Scientist: The target is dTDP-4-dehydrorhamnose reductase from Alkalicoccobacillus: MRIVITGANGRLAKAFIRFLNGETIYALTKEELDCTNRLDVIQTINRLNPDLILHCAAMTDVDACEQDPMKAFSINSLSVQYVAEASGSCPLFIFSSDYIFSTNFELPYTELNQPSPSNVYALSKWLAEEHVRYYPNVYIIRTSWLFGGHGDFIDKIINKAEINNEIAVVNDQIGTPTYIHDLVQWVWTLQAYPPGTYHLVNSGFCSRYEWAAEIISTLTLNAKLKSIQTEKLLQIAMRPNRSVLSAEKFVRMTGQPMRSWKEALKEYLLETYR

The starting design is a 68-residue minibinder: MRKRTKEDEERDRKIVDMPYNLDKAVAFWEAYKKFRKEHPELDIDEAFYQFKKSEVVKQMLKEFEEEQ

Predicted complex (target, then binder):
């Protein structure tokens, strides 16, 4: 299989590259393909003639998006449309976010629920989804709180624990940590199933505080954890209070259950930080 | 939680069928922020839903149709 992966330096792209070791991979950094350049996208995809496109290139720093909306819309919205236009009938996976849901709704969000983006990052993802929703070859993958690569929430907690005796983490942001290793396997499974919108997350949910507590406990870190409210963080962009996604569509369709976020986290931590 | 109706899908499609340019995306965001300030009684999901149905968005769509 000839596979194009954009955003090759990103955590998600690297996970795909490790997983797909039996395929012909064209892993493109932004220096090798700038997806904001429509002509370069068309020429590159036509030249490579892929059987599958994994579009991982994104601007993922939520506060940076808020400070530079033009850049966020260019990278996260227009680039997706350009890749979709160039894809023809080739299966195309794009990656969206739980952040398109913002309210404190207690039930998990399904693929049929109305989005409610509250910041530039989330709006840029919503625009990307709506640009390509009716392309017959496009898979829209929504996920949340990805971990398993450099610079993730886990790295931040570990680094803070090395410097400080006390770490402050919010308890009023609720979502699902999702192991990037599990996500890439689910995406590979979806190739055999119809294009459309899918929520792909580990099962369960937690606050950021509970996630940090599990990391500290599993790694036996010496830091003391302090619970705070989001308003104390001085973040530039608004964050969702509760953005829990339901993956029941995937489970019903494939028969494959999603393991708990705790189980996935423990596997990652023990394999990486023994 | 509100599910998307067929009318909602048609509206969302018209919004994204406007000519793709960064100025319109930024204008949409700025108008949405202004709408939220004018309607502090609405939570975020209702605010976005009502914004998409607002006279501001209707006018944006009308201007797009006239540009074609």
């Amino acid at each position: 299989m000839r596979i194009v992966i954009t955003g090759a330096n990103g955590r998600l792209a690297k996970a795909f590259i490790r997983f797909l070791n039996g395929e012909t991979i064209y892993a493109l950094t932004k220096e090798e393909l700038d997806c904001t350049n429509r002509l370069d996208v068309i020429q590159t995809i036509n030249r490579l003639n892929p059987d599958l496109i994994l579009h991982c290139a994104a601007m993922t720093d939520v506060d940076a998006c808020e400070q530079d909306p033009m850049k966020a819309f260019s990278i996260n919205s227009l680039s997706v449309q350009y890749v979709a236009e160039a894809s023809g009938s080739c299966p195309l996976f794009i990656f969206s976010s739980d952040y398109i849901f913002s309210t404190n709704f207690e039930l998990p969000y399904t693929e049929l629920n109305q989005p409610s983006p509250s910041n530039v990052y989330a709006l840029s993802k919503w625009l990307a989804e709506e640009h390509v929703r009716y392309y017959p070859n496009v898979y829209i993958i929504r996920t949340s709180w990805l971990f398993g690569g450099h610079g993730d929430f886990i790295d931040k907690i570990i680094n803070k624990a090395e410097i400080n005796n006390e770490i402050a983490v919010v308890n009023d942001q609720i979502g699902t940590p999702t192991y990037i290793h599990d996500l890439v396997q689910w995406v590979w499974t979806l190739q055999a199933y119809p294009p459309g919108t899918y929520h792909l997350v580990n099962s369960g949910f937690c606050s950021r505080y509970e996630w940090a507590a599990e990391i500290i406990s599993t790694l036996t870190l010496n830091a003391k954890l302090k619970s705070i409210q989001t308003e104390k963080l001085l973040q530039i962009a608004m964050r969702p209070n509760r953005s829990v996604l339901s993956a029941e569509k995937f489970v019903r369709m494939t028969g494959q259950p999603m393991r708990s976020w705790k189980e996935a986290l423990k596997e990652y931590l023990l394999e990486t930080y023994r | 939680m509100r599910k998307r109706t067929k009318e909602d899908e048609e509206r969302d499609r018209k919004i994204v069928d406007m000519p793709y340019n960064l100025d319109k995306a930024v204008a949409f965001w700025e108008a949405y922020k202004k709408f939220r300030k004018e309607h502090p009684e609405l939570d975020i999901d209702e605010a976005f839903y009502q914004f998409k149905k607002s006279e501001v968005v209707k006018q944006m769509l009308k201007e797009f149709e006239e540009e074609q």

Where do they meet?

Colleague: All structures and binding outcomes here are computed, not measured. The binder's opening loop lies along target L112, N113 and Q114, and its first helix crosses W126, E130 and H131. Its second helix covers a hydrophobic patch around target M70, F73, L78 and L123, while the third reaches S102, T103 and S116 to S118.

Scientist: What does R4Y+V16Y do to the binder?

Colleague: Predicted affinity falls sharply. Binder R4 had a salt bridge to target E130 and a backbone hydrogen bond to L112. The pose shifts, and Y4 lands by target R38, Q81, Y82 and E85, while Y16 keeps H131 but leaves E130 for F73, S77 and L78. Lost charge or added bulk could be responsible.

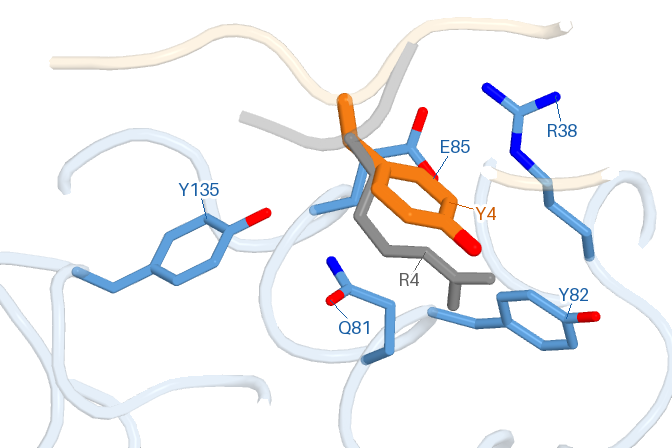
R4Y near target Q81, Y82 and E85, with the old binder laid onto the new pose, the old side chain gray, the new one orange and target residues blue. Dashes in these pictures mark polar contacts in a single prediction; only those that persist from model to model count as bonds in the text.

Scientist: And E9Y+Y32H+F48V?

Colleague: That is predicted to be very damaging, with no reliable binding arrangement. Binder E9 only grazed the target, but Y32 hydrogen-bonded to the backbone of target P117, and F48 rested against S116, P117, L123 and W126. Shorter side chains may fail to reach those partners.

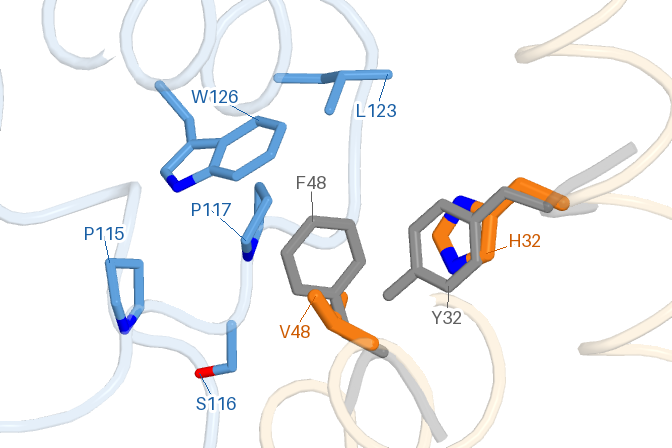
F48V and Y32H laid onto the earlier pose, near target P117, L123 and W126.

Scientist: How about K3V+R4K+V16A?

Colleague: This design is expected to be a stronger binder and becomes the parent sequence. Binder V3 makes a backbone hydrogen bond to target Q114, which K3 only brushed. K4 loses the backbone bond to target L112 but keeps the E130 salt bridge, and no longer presses against the like-charged R133, though it stays close. A16 retains target E130 and H131 and adds a backbone bond to Q81, perhaps because a smaller residue lets the helix settle closer. No one mutation can take the credit.

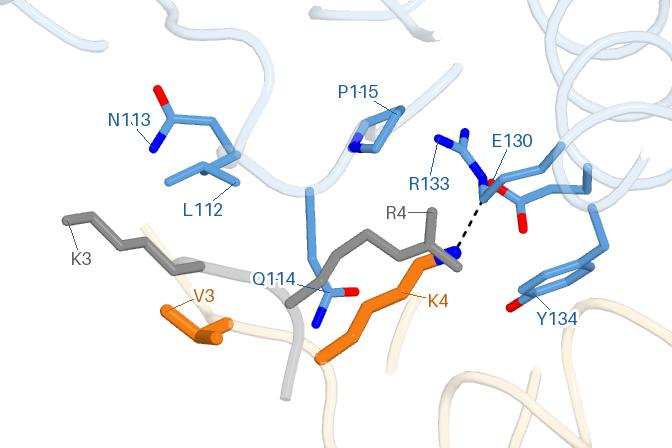
R4K and K3V beside target Q114, E130 and R133.

Scientist: What happens with L22Y+A25M+V26M?

Colleague: Predicted affinity drops steeply. Binder Y22 gains a hydrogen bond to target S74 and M25 reaches L78, but positions 22 and 26 both lose target F73. Three larger side chains probably crowd this patch.

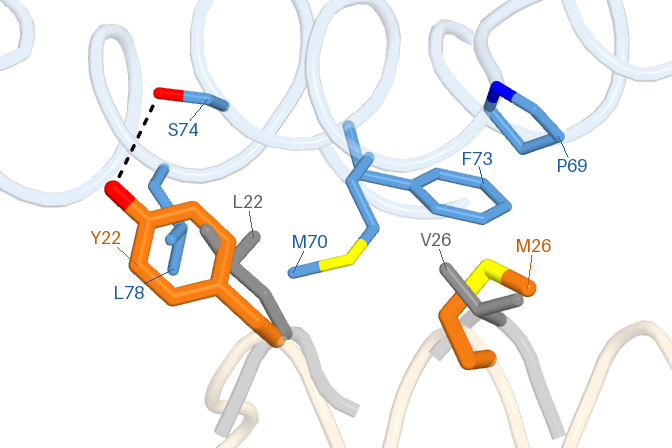
L22Y and V26M against target M70, F73, S74 and L78.

Scientist: And I15M+L22I?

Colleague: It is expected to be a weaker binder than the parent sequence. Binder M15 touches target W126 as I15 did, although D12 loses that ring. I22 keeps target M70, F73 and L78 but gives up S74. These small differences don't clearly explain the decline.

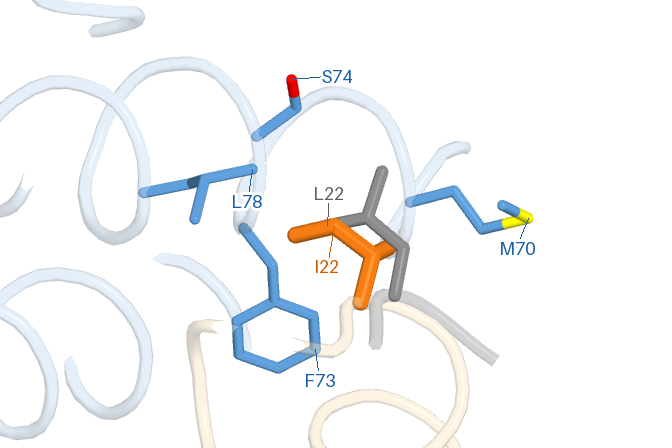
L22I among target M70, F73, S74 and L78.

Scientist: What about E9D+D12E+D17E, which keeps every charge?

Colleague: The combination is predicted to be highly damaging. Binder D9 and E12 both gain salt bridges to target R133. However, E12 loses D12's close fit against target W126 and E130 while staying near E130's negative charge, and E17 loses D17's hydrogen bond to H131. Side-chain length may matter more here than added charge pairs.

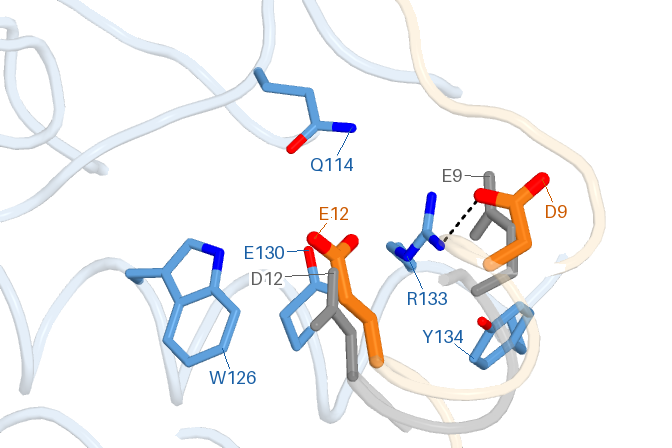
D12E and E9D near target W126, E130, R133 and Y134.

Scientist: How does D12H+Y20P fare?

Colleague: Predicted affinity plunges, and no dependable pose emerges. Binder Y20 lay against target L78, Q81 and Y82 and hydrogen-bonded to E85 and H131. Proline lacks both the aromatic ring and the hydroxyl, and constrains the backbone. Replacing binder D12 beside target W126 may also contribute.

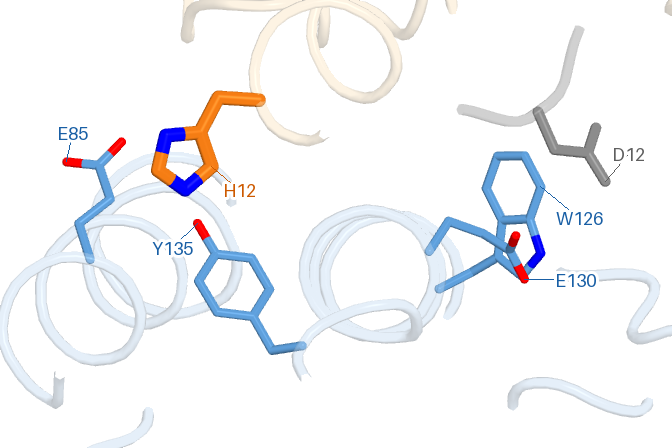
D12H laid onto the earlier pose, near target W126 and E130.

Scientist: And D12V+V26F?

Colleague: A much weaker binder is expected, again without a trustworthy placement. Valine removes binder D12's charge, which was close to target E130, but adds branching beside W126. Binder V26 nestled against target P69, M70 and F73, where phenylalanine may be too large.

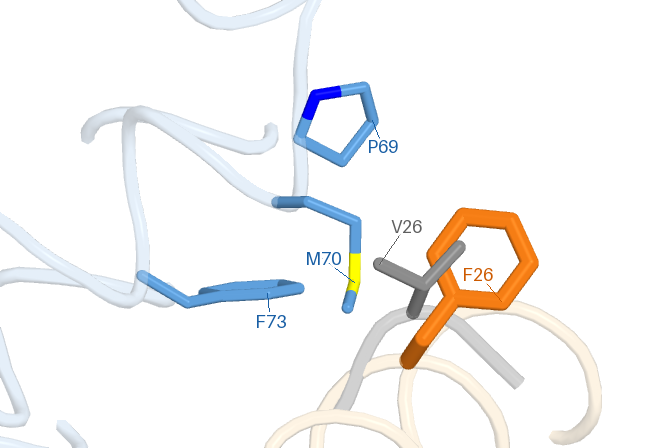
V26F beside target P69, M70 and F73.

Scientist: What does P19I+L22V do?

Colleague: Predicted affinity rises substantially, and this becomes the parent sequence. Binder P19 touched target S77 and L127. I19 keeps L127 and adds a backbone hydrogen bond to H131, and losing the proline ring may let the loop adjust. V22 gives up target F73 but holds M70, S74 and L78. Binder K4 also regains its backbone bond to target L112. Either mutation, or both, could drive the gain.

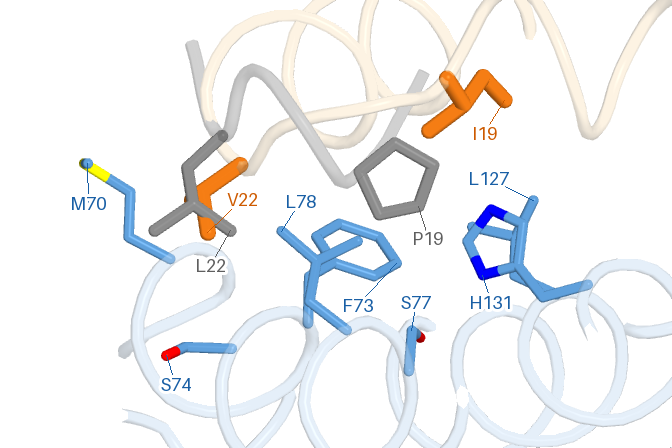
L22V and P19I near target M70, S74, L78, L127 and H131.

Scientist: What about R2A+A16V+W29F?

Colleague: That is predicted to be severely damaging. Binder A2 loses R2's backbone bond to target Q114. V16 adds target L127 but loses the backbone bond to H131 that A16 makes in this parent sequence. F29 keeps target N119, V120 and L123 and picks up E66, but loses P69 and F73, suggesting that tryptophan's larger ring spans the site better.

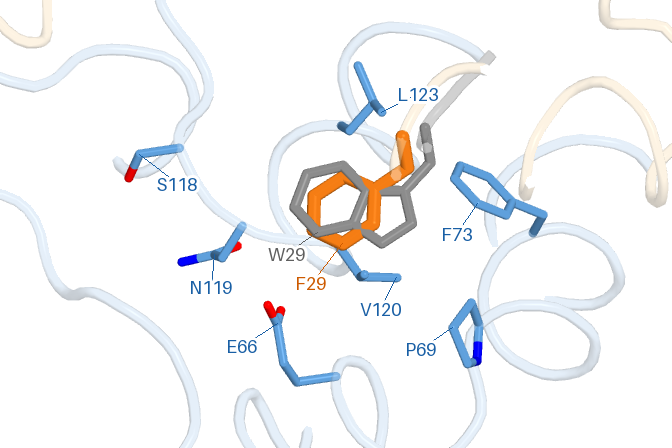
W29F among target E66, P69, F73, V120 and L123.

Scientist: And R2M+N21Q+D23V?

Colleague: Predicted affinity falls a long way, and the local contacts hardly explain it. Binder M2 keeps the backbone bond to target Q114, and positions 21 and 23 have little contact before or after. Elsewhere, binder A16 no longer sits snugly against target H131 and I19 loses its bond to it, so the effect may be indirect.

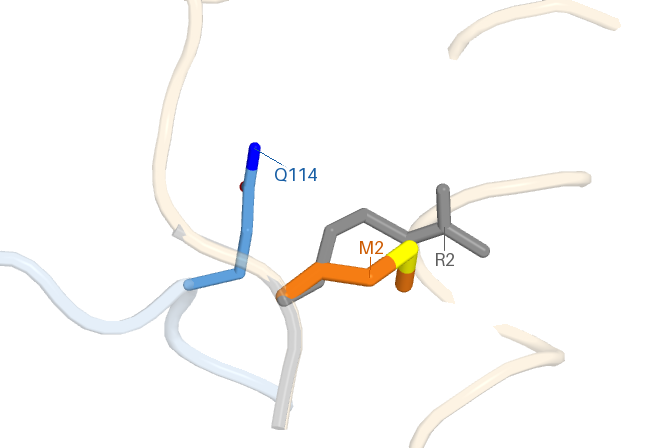
R2M next to target Q114.

Scientist: How does A16V+F48W compare?

Colleague: It is expected to bind more weakly. Binder W48 keeps target P117, L123 and W126 and adds S116. V16, though, leaves target H131 and gains W126 and L127, while binder R2 lets go of Q114. Extra bulk at either position may displace the binder.

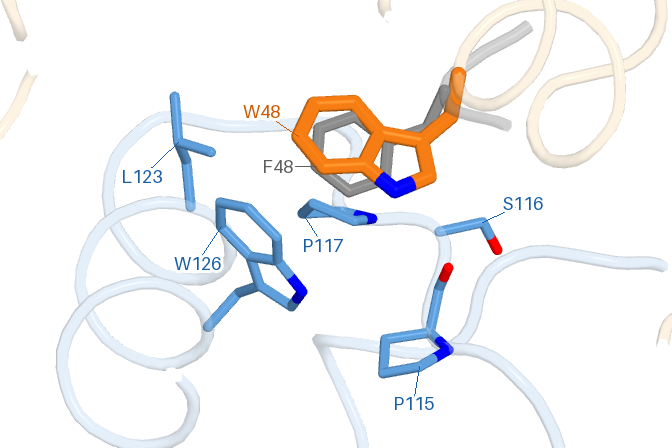
F48W against target S116, P117, L123 and W126.

Scientist: And N21H+V26I+F48L?

Colleague: These are predicted to be very damaging together, leaving no credible bound structure. Binder N21 only skimmed target L78. Isoleucine lengthens the side chain facing target P69, M70 and F73, and leucine removes the aromatic ring beside P117, L123 and W126. Either could spoil the fit.

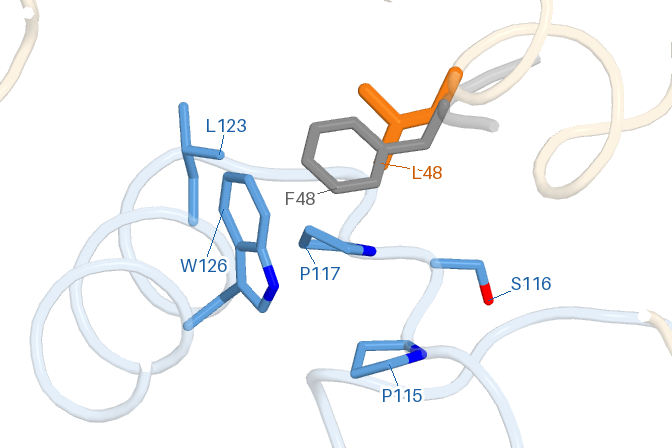
F48L near target P117, L123 and W126.

Scientist: What about V3E+K4R+D45E?

Colleague: That is predicted to be tolerated, with essentially no change, so the parent sequence stays. Binder E3 still touches target L112, and R4 keeps both the L112 backbone bond and the E130 salt bridge, consistent with either positive residue serving. Binder E45 trades a hydrogen bond to target T103 for contact with S116.

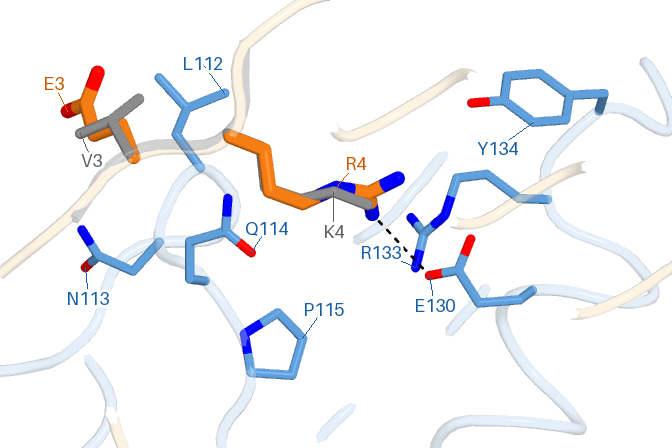
K4R and V3E beside target L112, Q114, E130 and R133.

Scientist: Which design comes out best overall?

Colleague: The one carrying K3V+R4K+V16A+P19I+L22V, which is expected to be a much stronger binder than the start and has a confidently modelled interface: MRVKTKEDEERDRKIADMIYNVDKAVAFWEAYKKFRKEHPELDIDEAFYQFKKSEVVKQMLKEFEEEQ

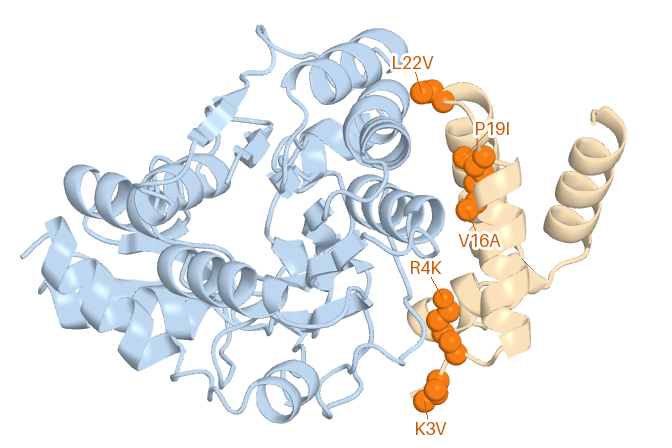
The whole final complex, with the target pale blue, the binder pale orange and the side chains that differ from the start as orange spheres.

Scientist: So what does this target want from a binder?

Colleague: The mutations all came in groups, so each preference is an inference. The predictions favor an opening loop that bonds through its backbone to target L112 and Q114, with lysine or arginine at binder position 4 facing E130. Position 3 accepts valine or glutamate.

In the middle of the binder, they favor alanine at 16 and isoleucine at 19, with backbone bonds to target H131. Compact hydrophobic residues, binder V22, A25 and V26, suit the surface around target M70, F73 and L78. Binder W29 and F48 supply aromatic rings against target L123 and its neighbors, and Y32 reaches the P117 backbone.

The predictions argue against enlarging binder positions 16, 22, 25 or 26, or shrinking those aromatics. Every design replacing binder R2, D12 or F48 fares worse, as does the one with proline at 20. Extra salt bridges and hydrogen bonds seem to help little when the surrounding fit suffers.